The target is a C-terminal of Roc (COR) domain-containing protein from Amphimedon queenslandica, possibly a single domain of it: MRDKSDSAHGIVSIESCYDIGTTLGMSKKDVKTSLIHFDSLTLCLYYQKVLPNVIFTNPQYLLDILSGLVRTSFVSDLELILPKGVSLSPNTQQMLQRDGVFEESIFDDLGLPFVKSLFTPRDFLLLLQYLFVVSPIKGSDSTIQRFFMPIVLPPERMSEEEKKVFTGKCDPLVITFNSKLVLQGLFL

The starting design is a 67-residue minibinder: LLEELLKNPGSEQGRIVVKLAQLYASIAEASIAQMRENGASEEEIERIRRRYERNLERIFERFAESL

Here is the predicted structure of the unmutated complex.
Amino acid sequence: MRDKSDSAHGIVSIESCYDIGTTLGMSKKDVKTSLIHFDSLTLCLYYQKVLPNVIFTNPQYLLDILSGLVRTSFVSDLELILPKGVSLSPNTQQMLQRDGVFEESIFDDLGLPFVKSLFTPRDFLLLLQYLFVVSPIKGSDSTIQRFFMPIVLPPERMSEEEKKVFTGKCDPLVITFNSKLVLQGLFL
Amino acid sequence: LLEELLKNPGSEQGRIVVKLAQLYASIAEASIAQMRENGASEEEIERIRRRYERNLERIFERFAESL
Repeated sequence: MRDKSDSAHGIVSIESCYDIGTTLGMSKKDVKTSLIHFDSLTLCLYYQKVLPNVIFTNPQYLLDILSGLVRTSFVSDLELILPKGVSLSPNTQQMLQRDGVFEESIFDDLGLPFVKSLFTPRDFLLLLQYLFVVSPIKGSDSTIQRFFMPIVLPPERMSEEEKKVFTGKCDPLVITFNSKLVLQGLFL
Repeated sequence: LLEELLKNPGSEQGRIVVKLAQLYASIAEASIAQMRENGASEEEIERIRRRYERNLERIFERFAESL
């Protein structure tokens, strides 16, 4: 059974923000300008260009989803980190953990707390591409889009102690997700 | 500077800051209401409430710095 109370969301629609703005005598333009300003102050996360309809009022929500993907990529015993009753096929796990490669459908199996009307796995993948966390892979015969997450590679360049630190207690991607710091933890 | 801003809400700059604070506070309350509907504990809600309150203070602090 999944524990959904860890994040409980922290996300609102821009339409909700417009409705609030109307009660304050603000136009949609005024509200949008204000949201851009809140993002510049790191009070919310608003990725206007890639996710124009979503406001992350609690950045921890987004960090929890990202952390779930990253931990799945590095932890060999997935029963320790996945919700009870959730598993990946051996081929899916190997492709992710060895090659850093996955398909959108992996999110059907991860039990991450997406909000189907506001923030879907597809939206998350658009954001990850915008932030350079993943890249789409072009294939000659693929009807299913695959994605590459370079942070999984290369294991031969990291000592065993560095691998333990990266996968254990420190998760630098969790700390750096606002627009001013988003790339700090992604360069290897 | 917060008291000065609140005493002069008729200035153009003061009106802008008050509206920004009102918008943020209303969005914060909507977020908390959504968290309660989704089963968030009162401990989680209190943590995010304190964060939203600090963010409101930052709105006023940034205005004060621009004076």

The site combines a hydrophobic surface, including target C17, I20, L24, M26, F38, L41 and L43, with polar loop residues such as H9, T57 and N58. The binder covers it with helices 2 and 3.

All structures and outcomes here are computed predictions, untested by experiment. Each candidate is made from the baseline, the best design so far, and compared with it. Changes are always to the binder.

## Candidate 1: K19A

K19, on helix 2, grazes target L24 and M26. With alanine there, the design is predicted to bind far worse. No reliable pose emerges, and so faint a contact hardly explains the loss.

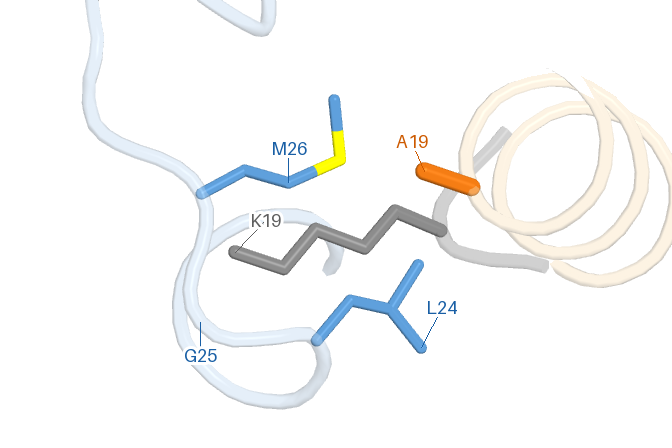
K19A beside target L24, G25 and M26, with the old side chain gray, the new one orange and target residues blue. Here and below, any dashes link polar atoms that lie close in one sampled model; a bond that most other predictions lack is treated as absent in the text.

## Candidate 2: K19L

The same lysine, at the edge of target L24 and M26, becomes leucine. This is predicted to destabilize the complex greatly, leaving the binder's placement uncertain. Hydrophobic neighbors apparently do not make leucine a substitute for the long, charged lysine.

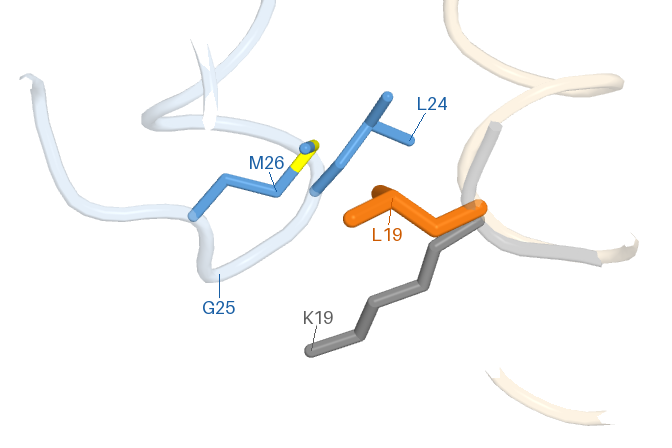
K19L overlaid on the baseline pose, near target L24, G25 and M26.

## Candidate 3: K19Y and I27M

Tyrosine replaces K19 near target L24 and M26, while methionine replaces I27, which rests against target C17 from helix 2. Predicted binding is far worse, with no dependable pose. Losing the lysine could suffice, so the methionine's effect is unknown.

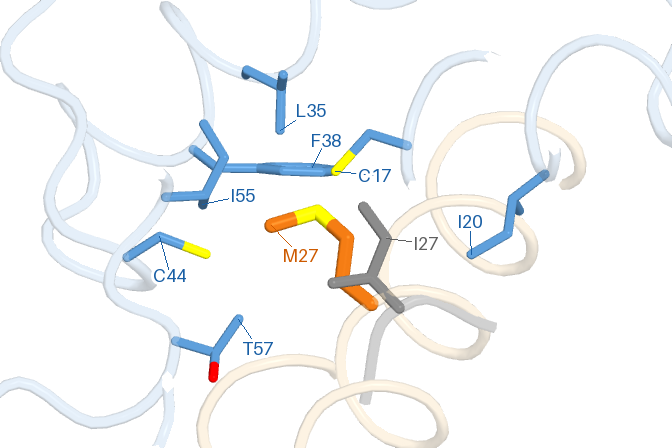
I27M overlaid on the baseline pose, among target residues including C17, I20 and F38.

## Candidate 4: E44F

E44, on helix 3, only brushes target D6 and S7. Phenylalanine here is predicted to stabilize the complex greatly, and this design becomes the baseline.

The ring lies against target D6 and A8, while binder I48 loses its packing against target N58. The gain may come from the new packing, from removing a negative charge near the acidic D6, or both.

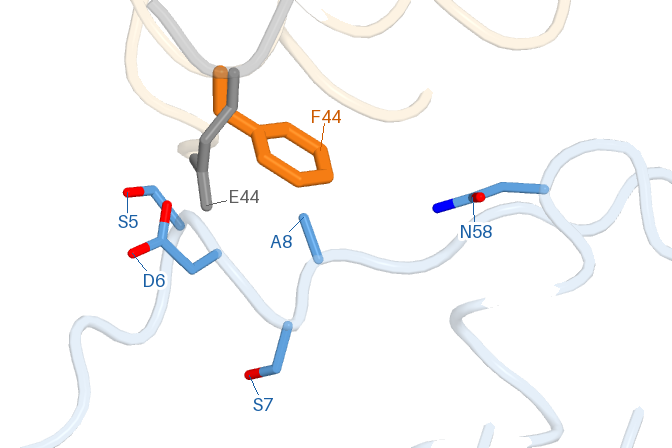
E44F beside target S5, D6, S7, A8 and N58.

## Candidate 5: S26L and Q34Y

On helix 2, S26 sits against target I20, and Q34 just reaches target I11 and V12. The doubly changed design is predicted to bind far worse and has no well-defined pose. The larger side chains may crowd the interface, though neither can be singled out.

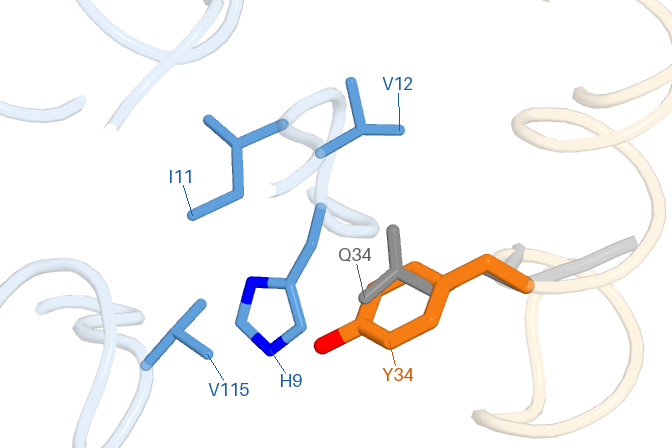
Q34Y overlaid on the baseline pose, near target H9, I11 and V12.

## Candidate 6: L5V

L5 lies on helix 1 and has no lasting contact with the target. Valine is predicted to destabilize the complex severely. It makes no lasting contact either, but the pose shifts. Valine branches close to the backbone and favors helices less than leucine, so the effect may pass through the binder's own fold.

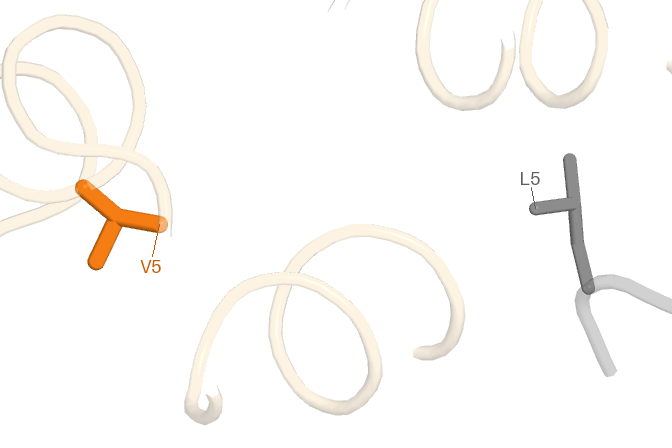
L5V with the old binder overlaid on the new pose, and no target residue near enough to draw.

## Candidate 7: K19L

In the baseline carrying E44F, K19 packs against target M26. Changing it to leucine again gives far worse predicted binding and no reliable pose. The preference for lysine thus holds in both backgrounds.

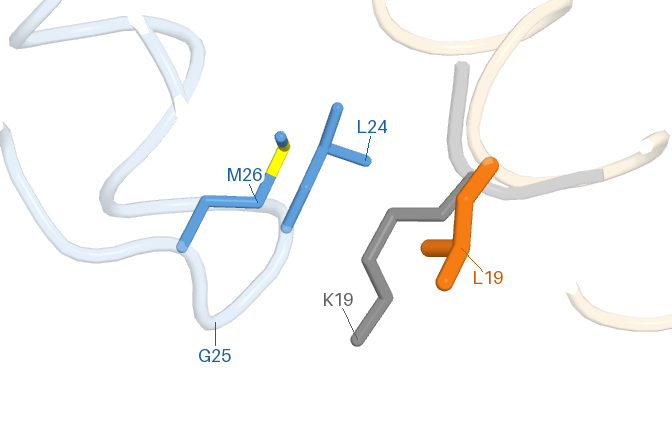
K19L overlaid on the baseline pose, beside target L24, G25 and M26.

## Candidate 8: S31H and N55M

S31 on helix 2 nestles against target T57 and hydrogen-bonds to it, and N55 on helix 3 contacts target L43. Together the changes are predicted to destabilize the complex greatly, and the binder cannot be placed with confidence. Histidine may be too large for the serine's space, but N55M could also contribute.

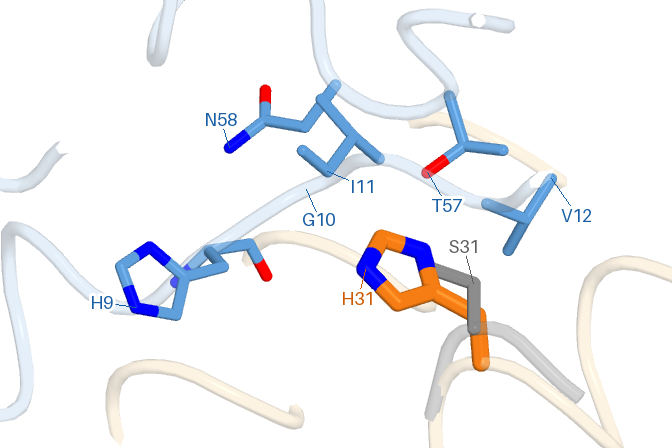
S31H overlaid on the baseline pose, near target residues including G10, V12 and T57.

## Candidate 9: I16T and A30L

Both positions are on helix 2, where I16 has no persistent target contact and A30 skims target I20. This candidate is predicted to bind better, and both changes carry forward.

L30 packs against target V12 and I20, T16 stays out of contact, and binder K19 loses its packing against target M26. Leucine filling a hydrophobic gap is the likeliest explanation, although neither change is tested alone.

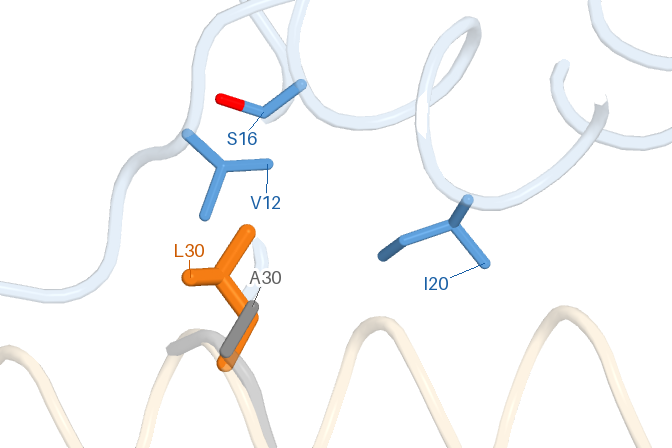
A30L beside target V12, S16 and I20.

## Candidate 10: L20F and I27T

From helix 2, L20 lies against target S34 and F38, and I27 against target C17. The pair of changes makes predicted binding far worse, with no trustworthy pose. The ring may not fit at position 20, or threonine may be too small and polar at 27.

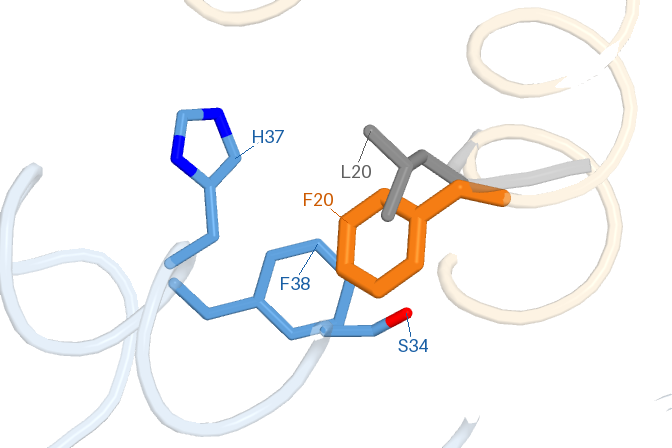
L20F overlaid on the baseline pose, near target S34, H37 and F38.

## Candidate 11: S31K and R62P

S31 hydrogen-bonds to target T57, and R62 on helix 3 leans on target L41. A large destabilization is predicted, and the pose is unresolved. Either change is a plausible cause: lysine needs much more room than serine, and proline interrupts a helix's backbone hydrogen bonds.

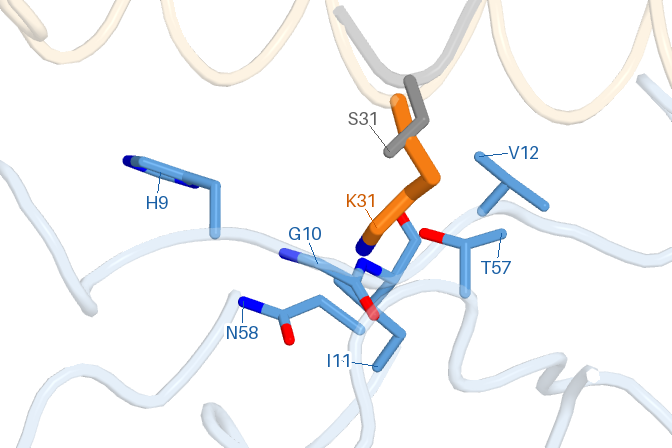
S31K overlaid on the baseline pose, near target residues including V12, T57 and N58.

## Candidate 12: I27W and A40D

I27 contacts target C17, while A40, in the loop between helices 2 and 3, lightly touches target S5 and D6. The design is predicted to bind far worse and finds no convincing pose. Tryptophan may overfill its space, or aspartate may repel target D6.

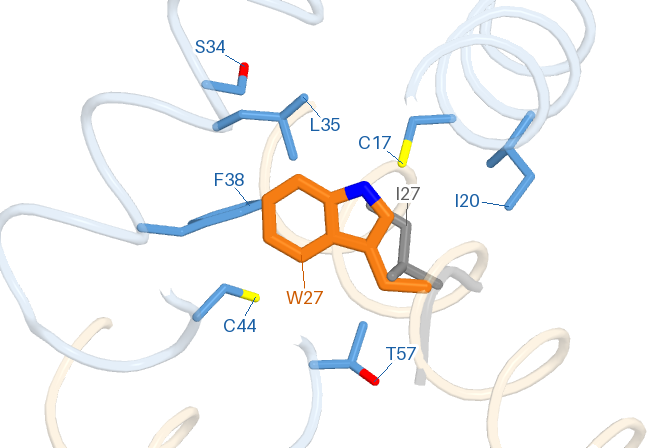
I27W overlaid on the baseline pose, among target residues including C17, L35 and F38.

## Candidate 13: L23F and R62D

L23 on helix 2 sits among target I20, L24, M26 and F38, and R62 rests on target L41. These changes are predicted to stabilize the complex, and both enter the baseline.

F23 keeps the leucine's contacts and also reaches target C17, V31, S34 and L35. D62 still touches target L41 and adds a hydrogen bond to H37. Elsewhere, binder K19 regains target M26, and binder S41 loses a backbone hydrogen bond to target D6. A better-filled hydrophobic pocket and the new polar contact may both help, but their shares cannot be separated.

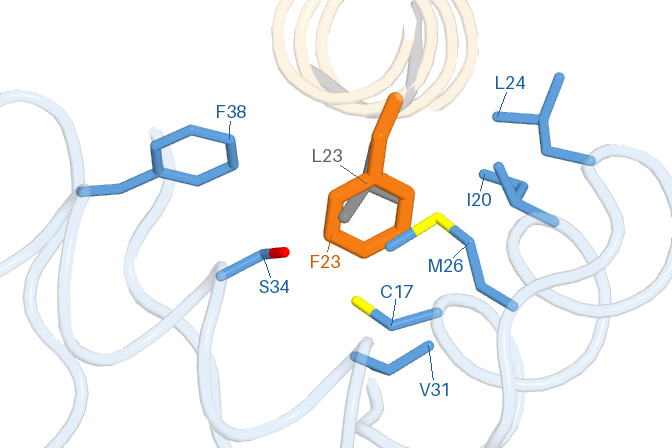
L23F among target C17, I20, L24, M26, V31, S34 and F38.

## Candidate 14: S31A and R51K

S31 hydrogen-bonds to target T57, and R51 on helix 3 to target N58. Predicted binding is about the same after both changes, so the baseline stays.

A31 still packs against T57, while K51 only grazes target N58 and P59. Binder M35 loses its packing against target H9, and binder Y52 its bond to the T57 backbone. These contacts appear dispensable here, and small size may matter more than the hydroxyl at position 31.

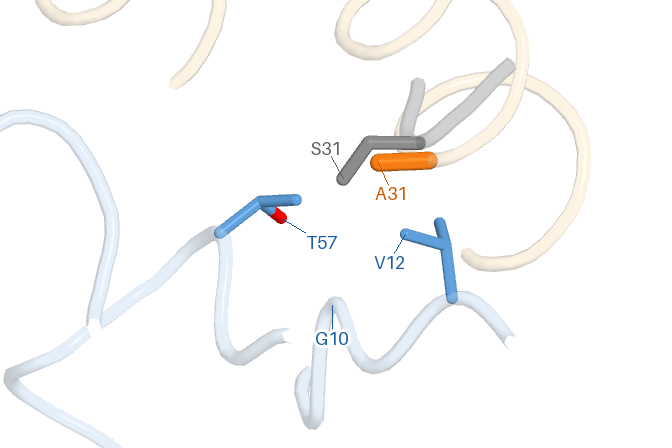
S31A beside target G10, V12 and T57.

## Candidate 15: A28S and R51M

A28 on helix 2 has no regular target contact, and R51 hydrogen-bonds to target N58. The complex is predicted to be about as stable as before, and neither change is kept. S28 remains off the interface, while M51 lies against N58, so packing may stand in for the hydrogen bond.

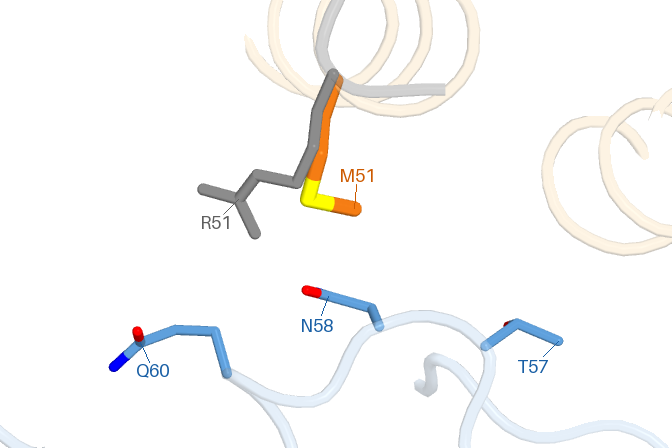
R51M beside target T57, N58 and Q60.

## Candidate 16: N38A and I48N

N38 on helix 2 rests against target H9, and I48 on helix 3 brushes target N58. Predicted binding is essentially unchanged, and the baseline stands.

Both new residues keep those contacts, which suggests that the original side chains add little. Binder S41 regains its backbone bond to target D6, and binder R51 bonds to the target T57 backbone and packs against N58. Binder S31 loses its packing against T57.

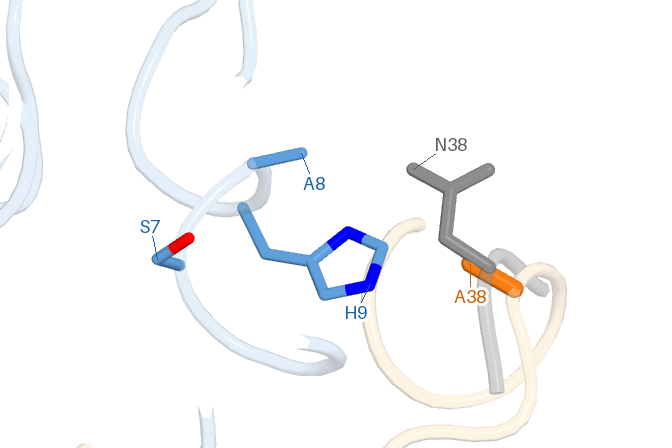
N38A beside target S7, A8 and H9.

## Candidate 17: M35N

M35 on helix 2 packs against target H9. With asparagine, the design is predicted to bind about equally well, and the change is not kept. N35 hydrogen-bonds to the H9 backbone, but binder S31 loses its bond and packing with target T57, and binder Y52 its bond to the T57 backbone. The gain and losses may cancel.

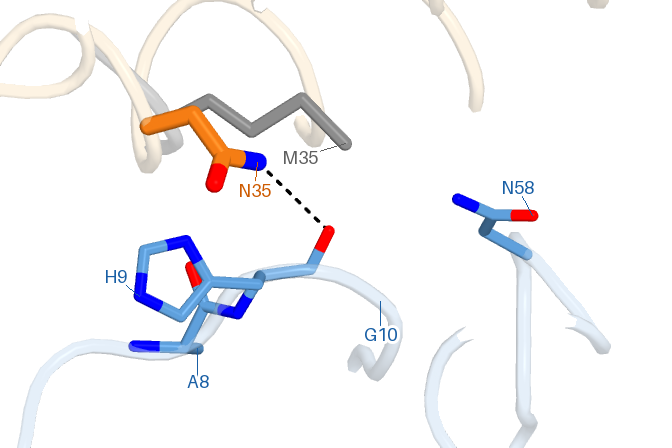
M35N beside target A8, H9, G10 and N58.

## Candidate 18: A40F

In the baseline, the backbone of loop residue A40 hydrogen-bonds to the backbone of target S5. Phenylalanine is predicted to destabilize the complex and is not kept.

F40 packs against target D6 and H9, but the bond to S5 is gone. Binder S31 also loses its packing against target T57, and binder Y52 its bond to that residue's backbone. Accommodating the ring may pull the loop out of position.

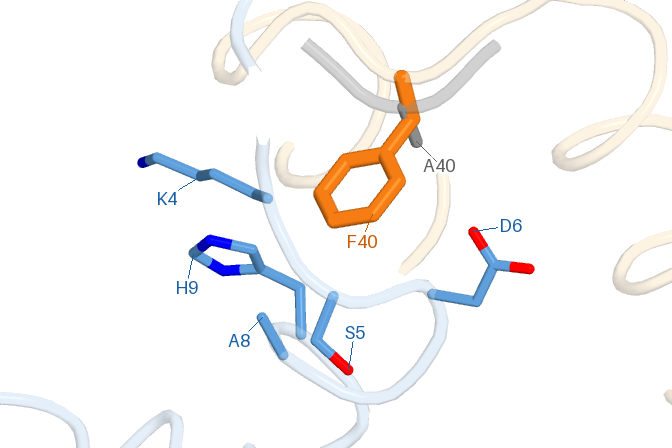
A40F beside target K4, S5, D6, A8 and H9.

## The final design

The best design is candidate 13, which carries I16T, L23F, A30L, E44F and R62D: LLEELLKNPGSEQGRTVVKLAQFYASIAELSIAQMRENGASEEFIERIRRRYERNLERIFEDFAESL

It is predicted to bind far better than the starting design, and its interface is modelled with confidence.

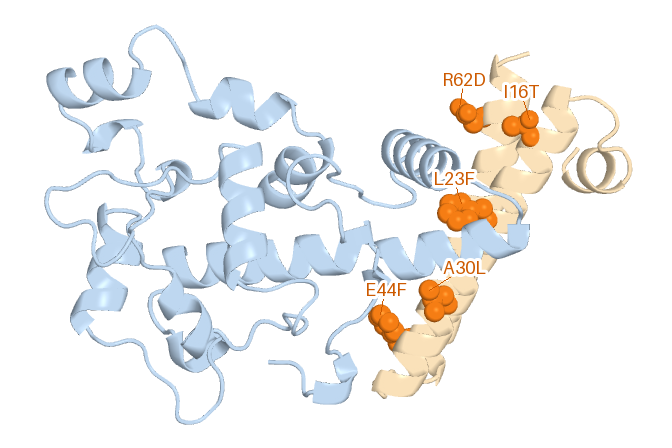
The final complex, with the target pale blue, the binder pale orange and side chains that differ from the start as orange spheres.

## What this target wants from a binder

The predictions favor a hydrophobic face on helix 2. Binder F23 fills the pocket around target I20, L24, M26 and F38, supported by L20 against target S34 and F38, I27 against C17, and L30 against V12 and I20. An aromatic ring appears to suit position 23 and aliphatic side chains the others, although all of this evidence comes from paired changes.

On helix 3, binder Y52, R58 and D62 hydrogen-bond to target T57, the L41 backbone and H37, respectively, while binder I59 covers target F38 and L43. Of these, only position 62 is varied. Phenylalanine is strongly favored over glutamate at binder position 44, yet it is not among the final design's main contacts, so removing the charge may be what matters.

The predictions also favor keeping binder K19 and L5, for reasons their contacts do not explain, along with serine or alanine at 31 and alanine at 40. Positions 28, 35, 38, 48 and 51 tolerate the replacements tried. Bulk at 40 is best avoided. With less certainty, because the changes come in pairs, so are bulk at 31, replacing I27, enlarging 26 and 34 together, and proline at 62.